# A nanobody against an HPr family phosphocarrier protein

Our target was an HPr family phosphocarrier protein from Bacillota: MVRQVKVSNFAEVQGIVSAAAKCYNEVGVHDMKGSIADAKSILGMMSLDYSHPVKIVCEDEHDLDCVIQALRQ

Our starting binder was this nanobody: EVKLVESGGGLVQPGGSLRLSCAASGFTFPPPLMGWYRQTPGKQRDLVADIEIDGTTTYGDSVKGRFTISRDNTKNTVYLQMNSLKPEDTAVYYCAALFVRRGYPLYWGQGTQVTVSS

Structure prediction before any mutation:
């Protein structure tokens, strides 16, 4: 499952990492340069290019929805 | 073994058209995301277009309206129709597919050269 999102600030990056940490499944995030980070890793997430929307990836739709919901709060 | 085979690159005049193809094999399930990236010497690789298994597309800003990505899930093949080509579209074009396991890596093809010049 894939969802495209605009990440606008560091607080949203932290929100993704916190939500992904509660997920059973791996959650990946990939930018428009083709770089991929583990959404559970703040260091990995800080290496991505956020000038464009990123794609959040998870094989479980429930875990993906939980991560997306964290951005809307 | 996951394998991506690109074809369709070449030399074309400005304003011309090309169609790239990428056939994917070696995986159990269709990739949830396939697409095209391009790279010019000395620059980072940039997204040209991608397409999800449900047909949802994303385009890079510089190609919107000129390029169209499509996907045939029965052949696990992705296509890039490139119209109104400009010299700045000159690059090596790489097919990529998202692999849904352990770290969600992108798998890359070997690249195909597209050259747009008079």
């Amino acid at each position: 499952m894939v969802r495209q999102v605009k990440v606008s600030n560091f607080a949203e990056v932290q929100g993704i990492v916190s939500a992904a940490a509660k997920c059973y499944n791996e959650v990946g995030v990939h930018d428009m340069k083709g770089s991929i980070a583990d959404a559970k890793s703040i260091l990995g997430m800080m290496s991505l290019d956020y000038s464009h929307p990123v794609k959040i990836v998870c094989e479980d739709e429930h875990d993906l929805d939980c991560v997306i919901q964290a951005l809307r709060q | 073994e996951v394998k991506l085979v690109e074809s369709g690159g070449g030399l074309v005049q400005p304003g011309g058209s090309l169609r790239l193809s990428c056939a994917a094999s070696g995986f159990t399930f269709p990739p949830p995301l396939m697409g095209w990236y391009r790279q010019t010497p000395g620059k980072q690789r940039d997204l040209v277009a991608d397409i999800e298994i449900d047909g949802t597309t994303t385009y890079g800003d510089s190609v919107k309206g000129r390029f169209t990505i499509s996907r045939d899930n029965t052949k696990n093949t992705v296509y890039l129709q490139m119209n109104s080509l400009k010299p700045e579209d000159t690059a090596v074009y790489y097919c990529a597919a998202l692999f849904v396991r352990r770290g969600y890596p992108l798998y890359w093809g070997q690249g195909t050269q597209v050259t747009v010049s008079s």

Every structure here was modelled, and every verdict on binding was a prediction drawn from the modelled interface, with nothing measured. Residues were numbered sequentially along each chain, without an antibody numbering scheme.

## The site

The nanobody sat on the target's strands and neighbouring loops. Its CDR1 and CDR2 gathered around target Lys55, with Leu33 packing against it, Asp50 and Glu52 forming salt bridges, and Thr58 adding a hydrogen bond. The framework met the stretch from target His30 to Gly34. In CDR3, Leu98 and Tyr104 both lay against target Val57.

We compared each candidate with the best design up to that point, which we called the reference. All substitutions were in the binder.

## CDR3 and the neighbourhood of target Lys55

We began with Val100Leu in CDR3, where the valine had only grazed target Glu59. In the prediction, this variant looked like a better binder than the starting design, and it became the reference. The leucine brushed target Met1 and Val57, while binder Leu106 and Trp108 lost their packing against target Ile36 and Gly34, respectively. A longer hydrophobic side chain may have reached the nonpolar patch more easily, though such light contacts were thin evidence.

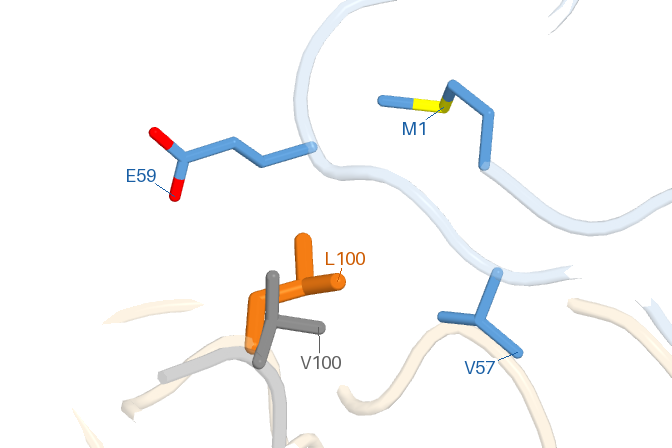
Val100Leu, with the old side chain in gray, the new one in orange, and target Met1, Val57 and Glu59 in blue. The close-ups each come from a single predicted structure, whose polar contacts are dashed; the text counts only contacts that most of the models share.

Next came Asp50Trp in CDR2, replacing an aspartate that formed a salt bridge with target Lys55. The predicted outcome for engagement of the target was a large loss. The variant could not be placed on the target with confidence. Presumably it suffered from giving up the charge pair, perhaps also from the bulk of the indole ring.

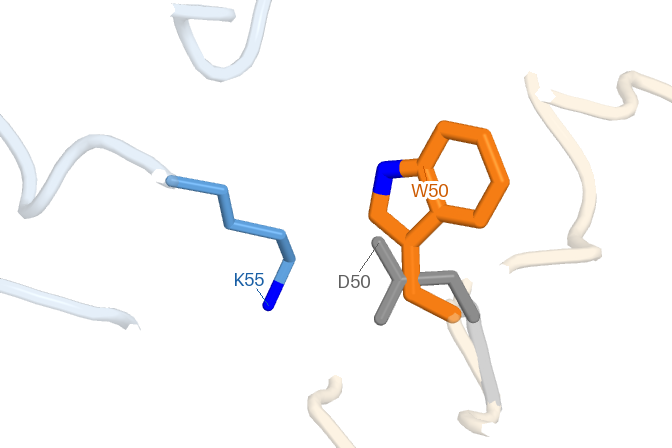
Asp50Trp beside target Lys55, with the variant laid onto the reference's pose.

The following candidate paired Pro32Asp in CDR1 with Arg102Gly in CDR3. The proline had lightly touched target Val2, and the arginine target Glu26. Predicted affinity came out about level, so the reference stayed. Neither new residue held a steady contact. Elsewhere, gains and losses may have cancelled: binder Arg45 gained a hydrogen bond to the backbone of target Lys33, for example, while binder Thr58 lost one to target Gln4.

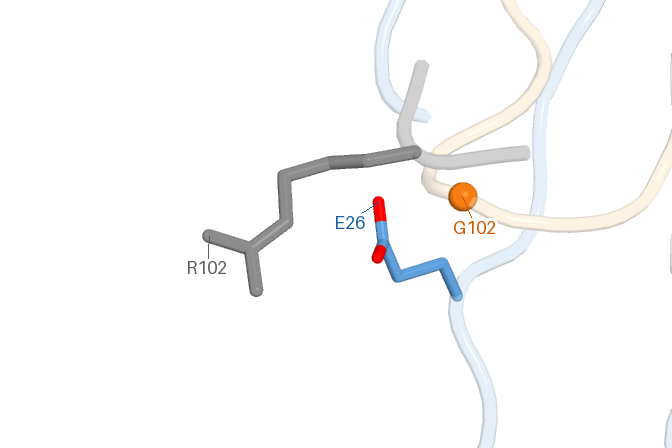
Arg102Gly, shown with target Glu26.

Tyr104Phe and Pro105Arg then changed two neighbours in CDR3. The tyrosine had rested on target Glu26, Val27, Gly28, Val57 and Cys58, with hydrogen bonds to the backbone of target Glu26 and Glu59, while the proline had skimmed target Ile36. In this mutant, predicted binding was greatly diminished. No reliable pose emerged. Losing the tyrosine's hydroxyl was one possible cause, but the effects of the two substitutions could not be separated.

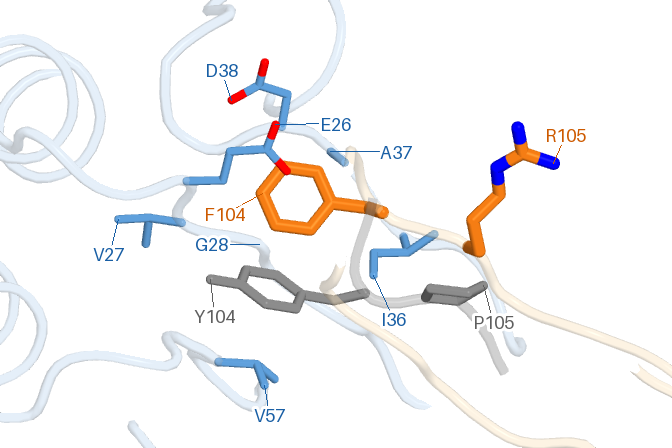
Tyr104Phe and Pro105Arg, shown with target Glu26 to Gly28, Ile36 to Asp38, and Val57.

Another pairing joined Pro32Asp with Pro105Arg, replacing the prolines that grazed target Val2 and Ile36. This variant looked like a far better binder in the model, and both substitutions joined Leu100 in the reference. Neither new residue touched the target steadily, but the interface shifted. Binder Tyr37 gained a hydrogen bond to target His30, binder Arg45 gained one to the backbone of target Lys33, and binder Leu100 settled onto target Val57. Hydrogen bonds to target Gln4 and Glu26 were lost.

Proline restricts the backbone, so replacing it may have let the loops seat differently. Each substitution had fared differently with another partner, and neither could take the credit alone.

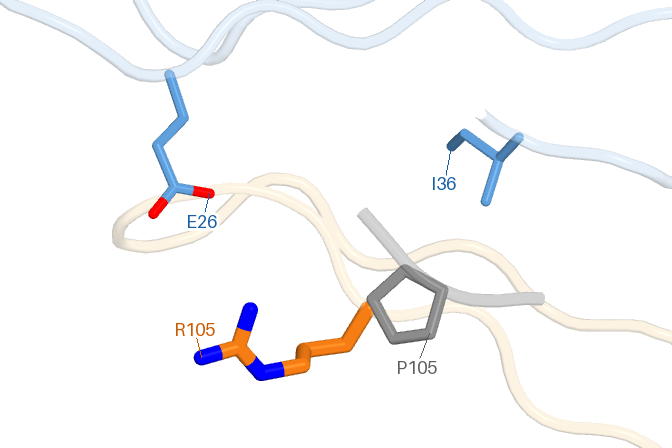
Pro105Arg, shown with target Glu26 and Ile36.

## Around target Val57 and Glu59

Arg101Gly removed a CDR3 side chain at a position that only just reached target Glu59. For engagement of the target, the computed outcome was a loss. The glycine still grazed that glutamate, and binder Tyr104 gained a hydrogen bond to the backbone of target Ala37, so the contacts did not explain the result. Arginine may have offered a longer-range attraction to the acid, or glycine may have loosened the loop.

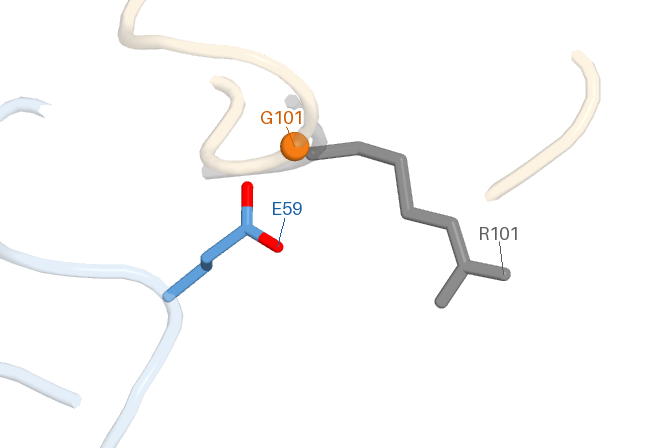
Arg101Gly, shown with target Glu59.

Leu98Ile came together with Arg101Trp. The leucine had packed against target Val57, and the arginine had lain at the edge of target Glu59. This variant brought a drop in predicted affinity. The isoleucine leaned on target His30 instead, the tryptophan barely reached target Glu59, and binder Tyr104 picked up contact with target Val57. Either the altered branching at position 98 or the missing charge at 101 could have been responsible.

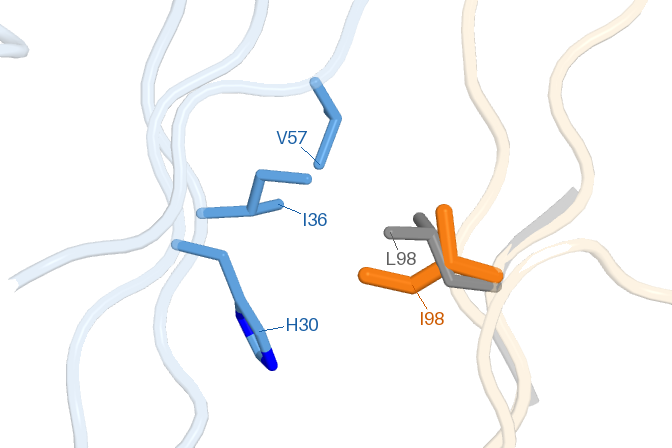
Leu98Ile, shown with target His30, Ile36 and Val57.

Glu52Leu and Leu100Ile changed residues that rested on target Val2 and Val57, respectively. Modelled binding of this mutant was sharply diminished. Yet the new leucine still met target Val2, the isoleucine spread across target Val57, Cys58 and Glu59, and binder Asp61 gained a hydrogen bond to target His52. These contacts did not account for the loss. Although binder Glu52 no longer formed its salt bridge in the reference, its charge may still have mattered near target Lys55.

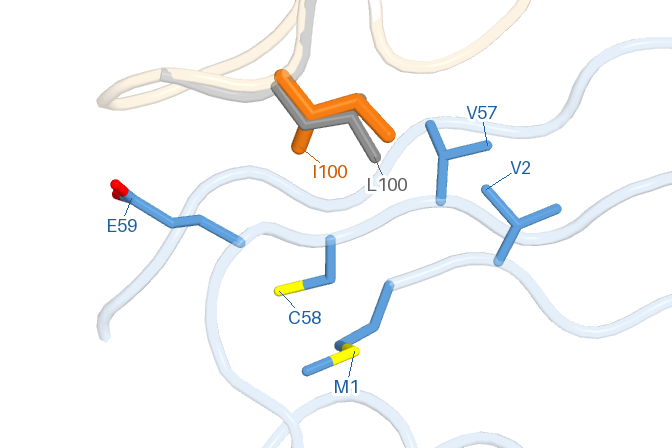
Leu100Ile, shown with target Met1, Val2, Val57, Cys58 and Glu59.

Arg101Lys exchanged one basic residue for another where the arginine brushed target Glu59. The variant looked like neither a better nor a worse binder in the prediction, and the reference kept its arginine. The lysine formed a salt bridge with that glutamate, but exposed salt bridges often yield little, because both partners must shed water. Set beside the glycine result, this suggested that a positive charge mattered more than its exact geometry.

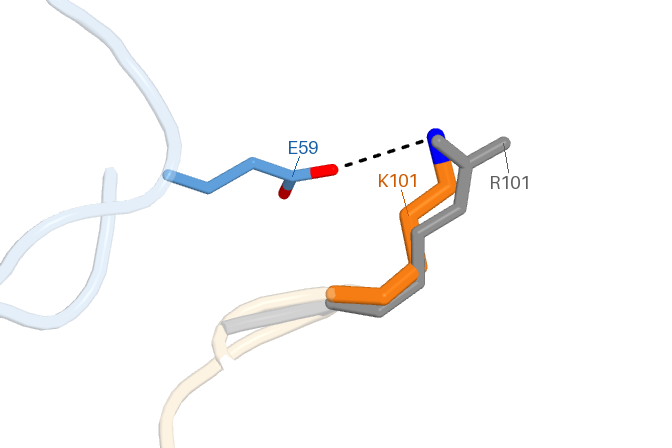
Arg101Lys, shown with target Glu59.

Arg101Thr and Arg102Tyr replaced both arginines near target Glu59, the first of which grazed it while the second made a backbone hydrogen bond to it. The expected result for target engagement was a large loss. Both contacts survived, and binder Thr58 and Tyr104 added packing against target Lys55 and Val57, respectively. With the contacts offering no explanation, a plausible cause was the removal of two positive charges beside an acidic part of the target.

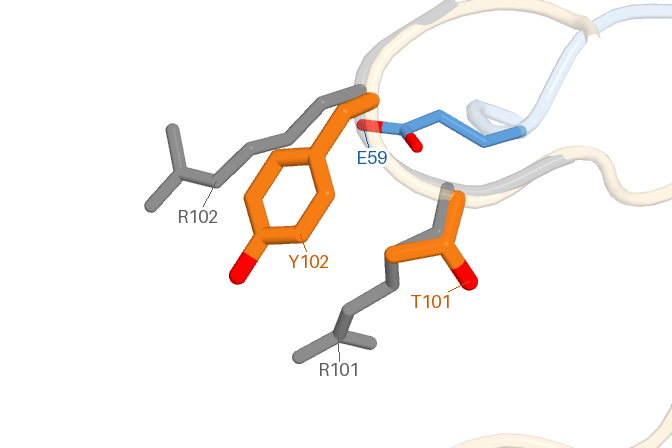
Arg101Thr and Arg102Tyr, shown with target Glu59.

Leu100His put an imidazole where leucine lay against target Val57. Predicted affinity for this variant fell steeply. There was no trustworthy pose to inspect, but a flat, polar ring probably suited that nonpolar patch less well than an aliphatic side chain did.

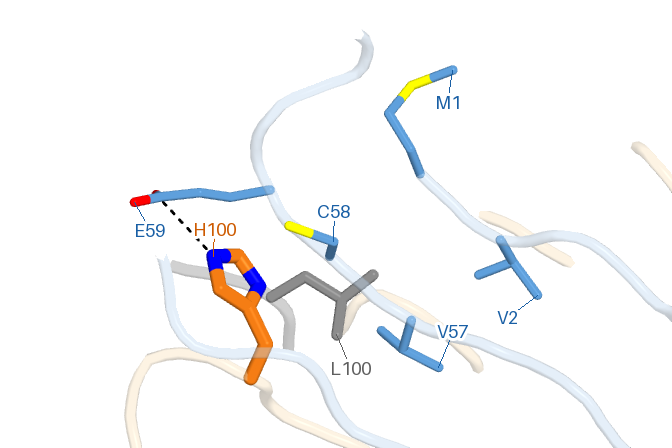
Leu100His, shown with target Met1, Val2, Val57, Cys58 and Glu59.

## The binder's ring at 104 and its CDR2 acids

We returned to Tyr104Phe, this time with Arg105Ser. In the current reference, the tyrosine lay on target Glu26, Val27, Gly28 and Ile36 and hydrogen-bonded to the backbone of target Asp38, while the arginine had no steady partner. In this mutant, predicted binding was roughly preserved, and the reference stood. The phenylalanine kept the packing and extended it to target Ala37 and Asp38, while the serine made no lasting contact. The hydroxyl seemed dispensable here, although the earlier pairing with Pro105Arg suggested that this depended on the surrounding sequence.

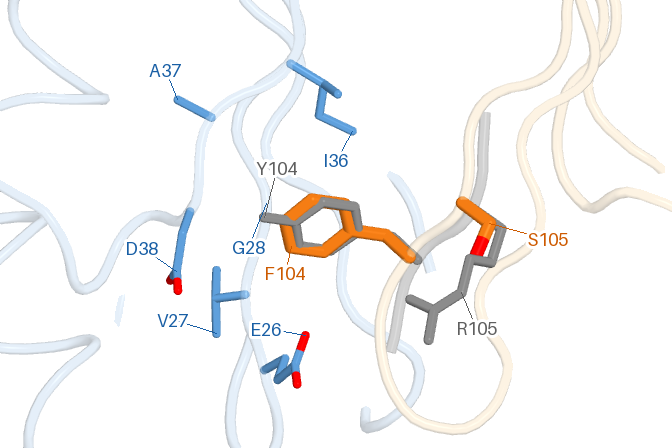
Tyr104Phe and Arg105Ser, shown with target Glu26 to Gly28 and Ile36 to Asp38.

Glu52Asp and Arg102Gly shortened the acid that touched target Val2 and replaced the arginine that made a backbone hydrogen bond to target Glu59. As modelled, this variant looked like a far worse binder than the reference. Its position on the target remained uncertain. Arg102Gly had been tolerated in an earlier pair, which cast suspicion on the shorter acid, but residue 102 had since changed its contacts, so either substitution could have mattered.

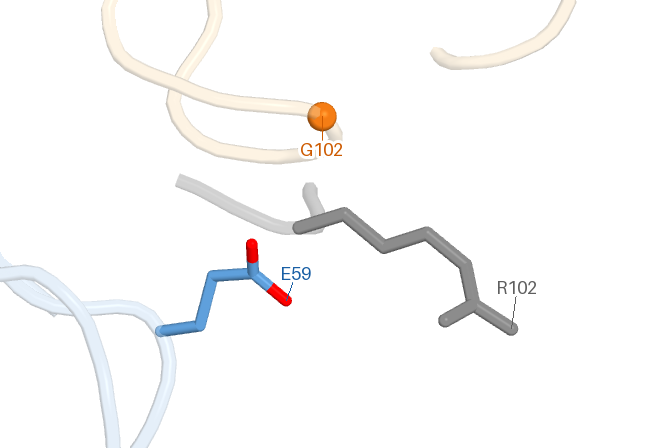
Arg102Gly, shown with target Glu59.

Tyr104Arg replaced the ring that covered target Glu26 to Gly28 and Ile36. The predicted effect on engagement was a heavy loss. No dependable pose was found. Even with target Glu26 and Asp38 nearby, a flexible, charged chain apparently could not stand in for a broad aromatic surface.

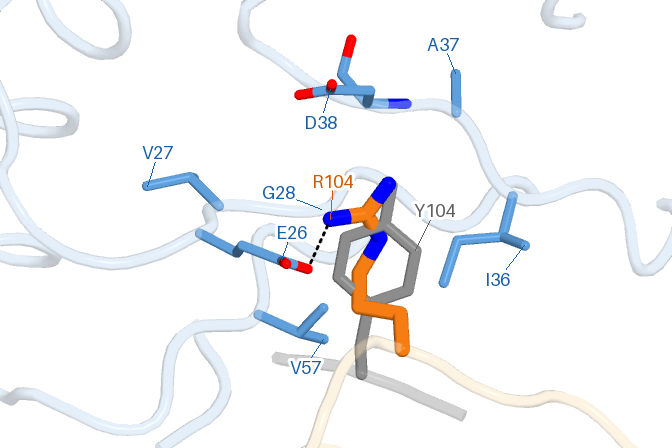
Tyr104Arg, shown with target Glu26 to Gly28, Ile36 to Asp38, and Val57.

Glu52Leu was then combined with Tyr104Phe, changing the glutamate on target Val2 and the tyrosine bonded to the backbone of target Asp38. The variant showed a large fall in predicted affinity. It could not be positioned with any certainty. Every candidate that altered binder Glu52 had fared badly, which pointed toward that residue, although it was never changed alone and phenylalanine at 104 had given mixed results.

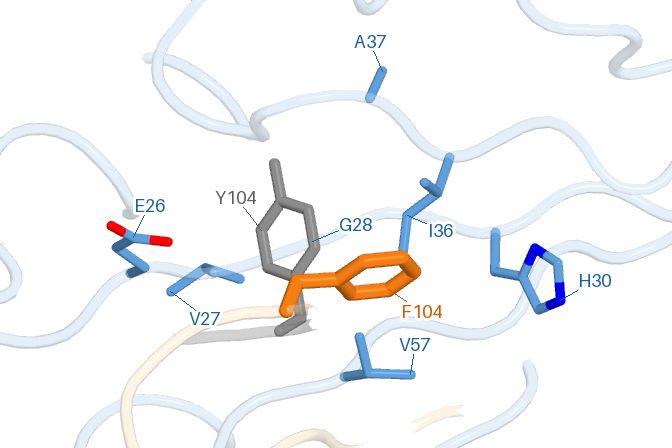
Tyr104Phe, with the variant laid onto the reference's pose, beside target Glu26 to Gly28, His30, Ile36, Ala37 and Val57.

Asp50Gln put a neutral amide in place of the acid paired with target Lys55. Computed binding for this mutant was greatly diminished, and the reference was kept. The model gave no convincing pose. Since a modest polar side chain had fared as poorly as bulky tryptophan, the lost salt bridge was the likeliest common cause.

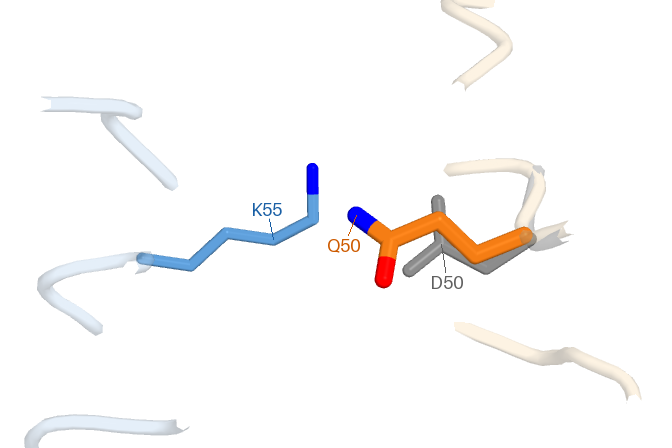
Asp50Gln beside target Lys55, with the variant laid onto the reference's pose.

## The whole interface

The best design overall carried Pro32Asp, Val100Leu and Pro105Arg: EVKLVESGGGLVQPGGSLRLSCAASGFTFPPDLMGWYRQTPGKQRDLVADIEIDGTTTYGDSVKGRFTISRDNTKNTVYLQMNSLKPEDTAVYYCAALFLRRGYRLYWGQGTQVTVSS

It was predicted to bind far better than the starting design, with moderate confidence in its modelled interface.

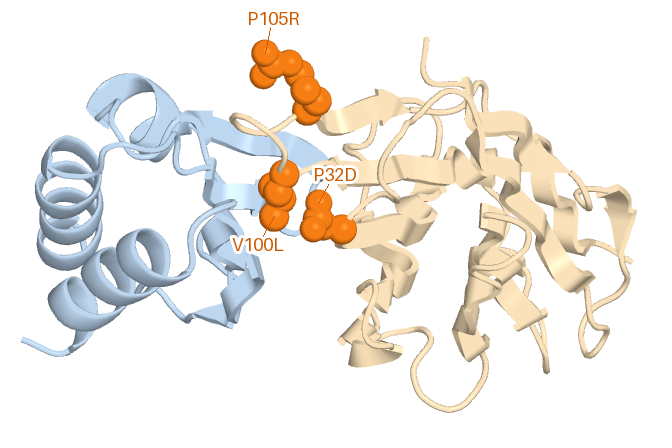
The whole final complex, with the target in pale blue, the binder in pale orange, and the side chains changed by Pro32Asp, Val100Leu and Pro105Arg as orange spheres.

So what did this target want from a binder? Around target Lys55, the predictions favored aspartate at binder position 50 and, less certainly, glutamate at 52, accompanied by binder Leu33 and Thr58. Against target Val57, they favored leucine at 100 and possibly at 98. Over target Glu26 to Gly28, they favored an aromatic ring at 104, with tyrosine the safer choice. Near target Glu59, they favored arginine or lysine at 101, and perhaps arginine at 102.

Binder framework residues Tyr37, Arg45, Asp46, Leu47 and Trp108 held the stretch from target His30 to Gly34, but were never varied. Replacing the binder's prolines at 32 and 105 together was favored, possibly through loop shape, since neither replacement held a steady contact.

The changes to avoid, by these predictions, were removing the acid at 50, putting histidine at 100, trading the ring at 104 for arginine, and stripping positive charge from the part of CDR3 that faced target Glu59.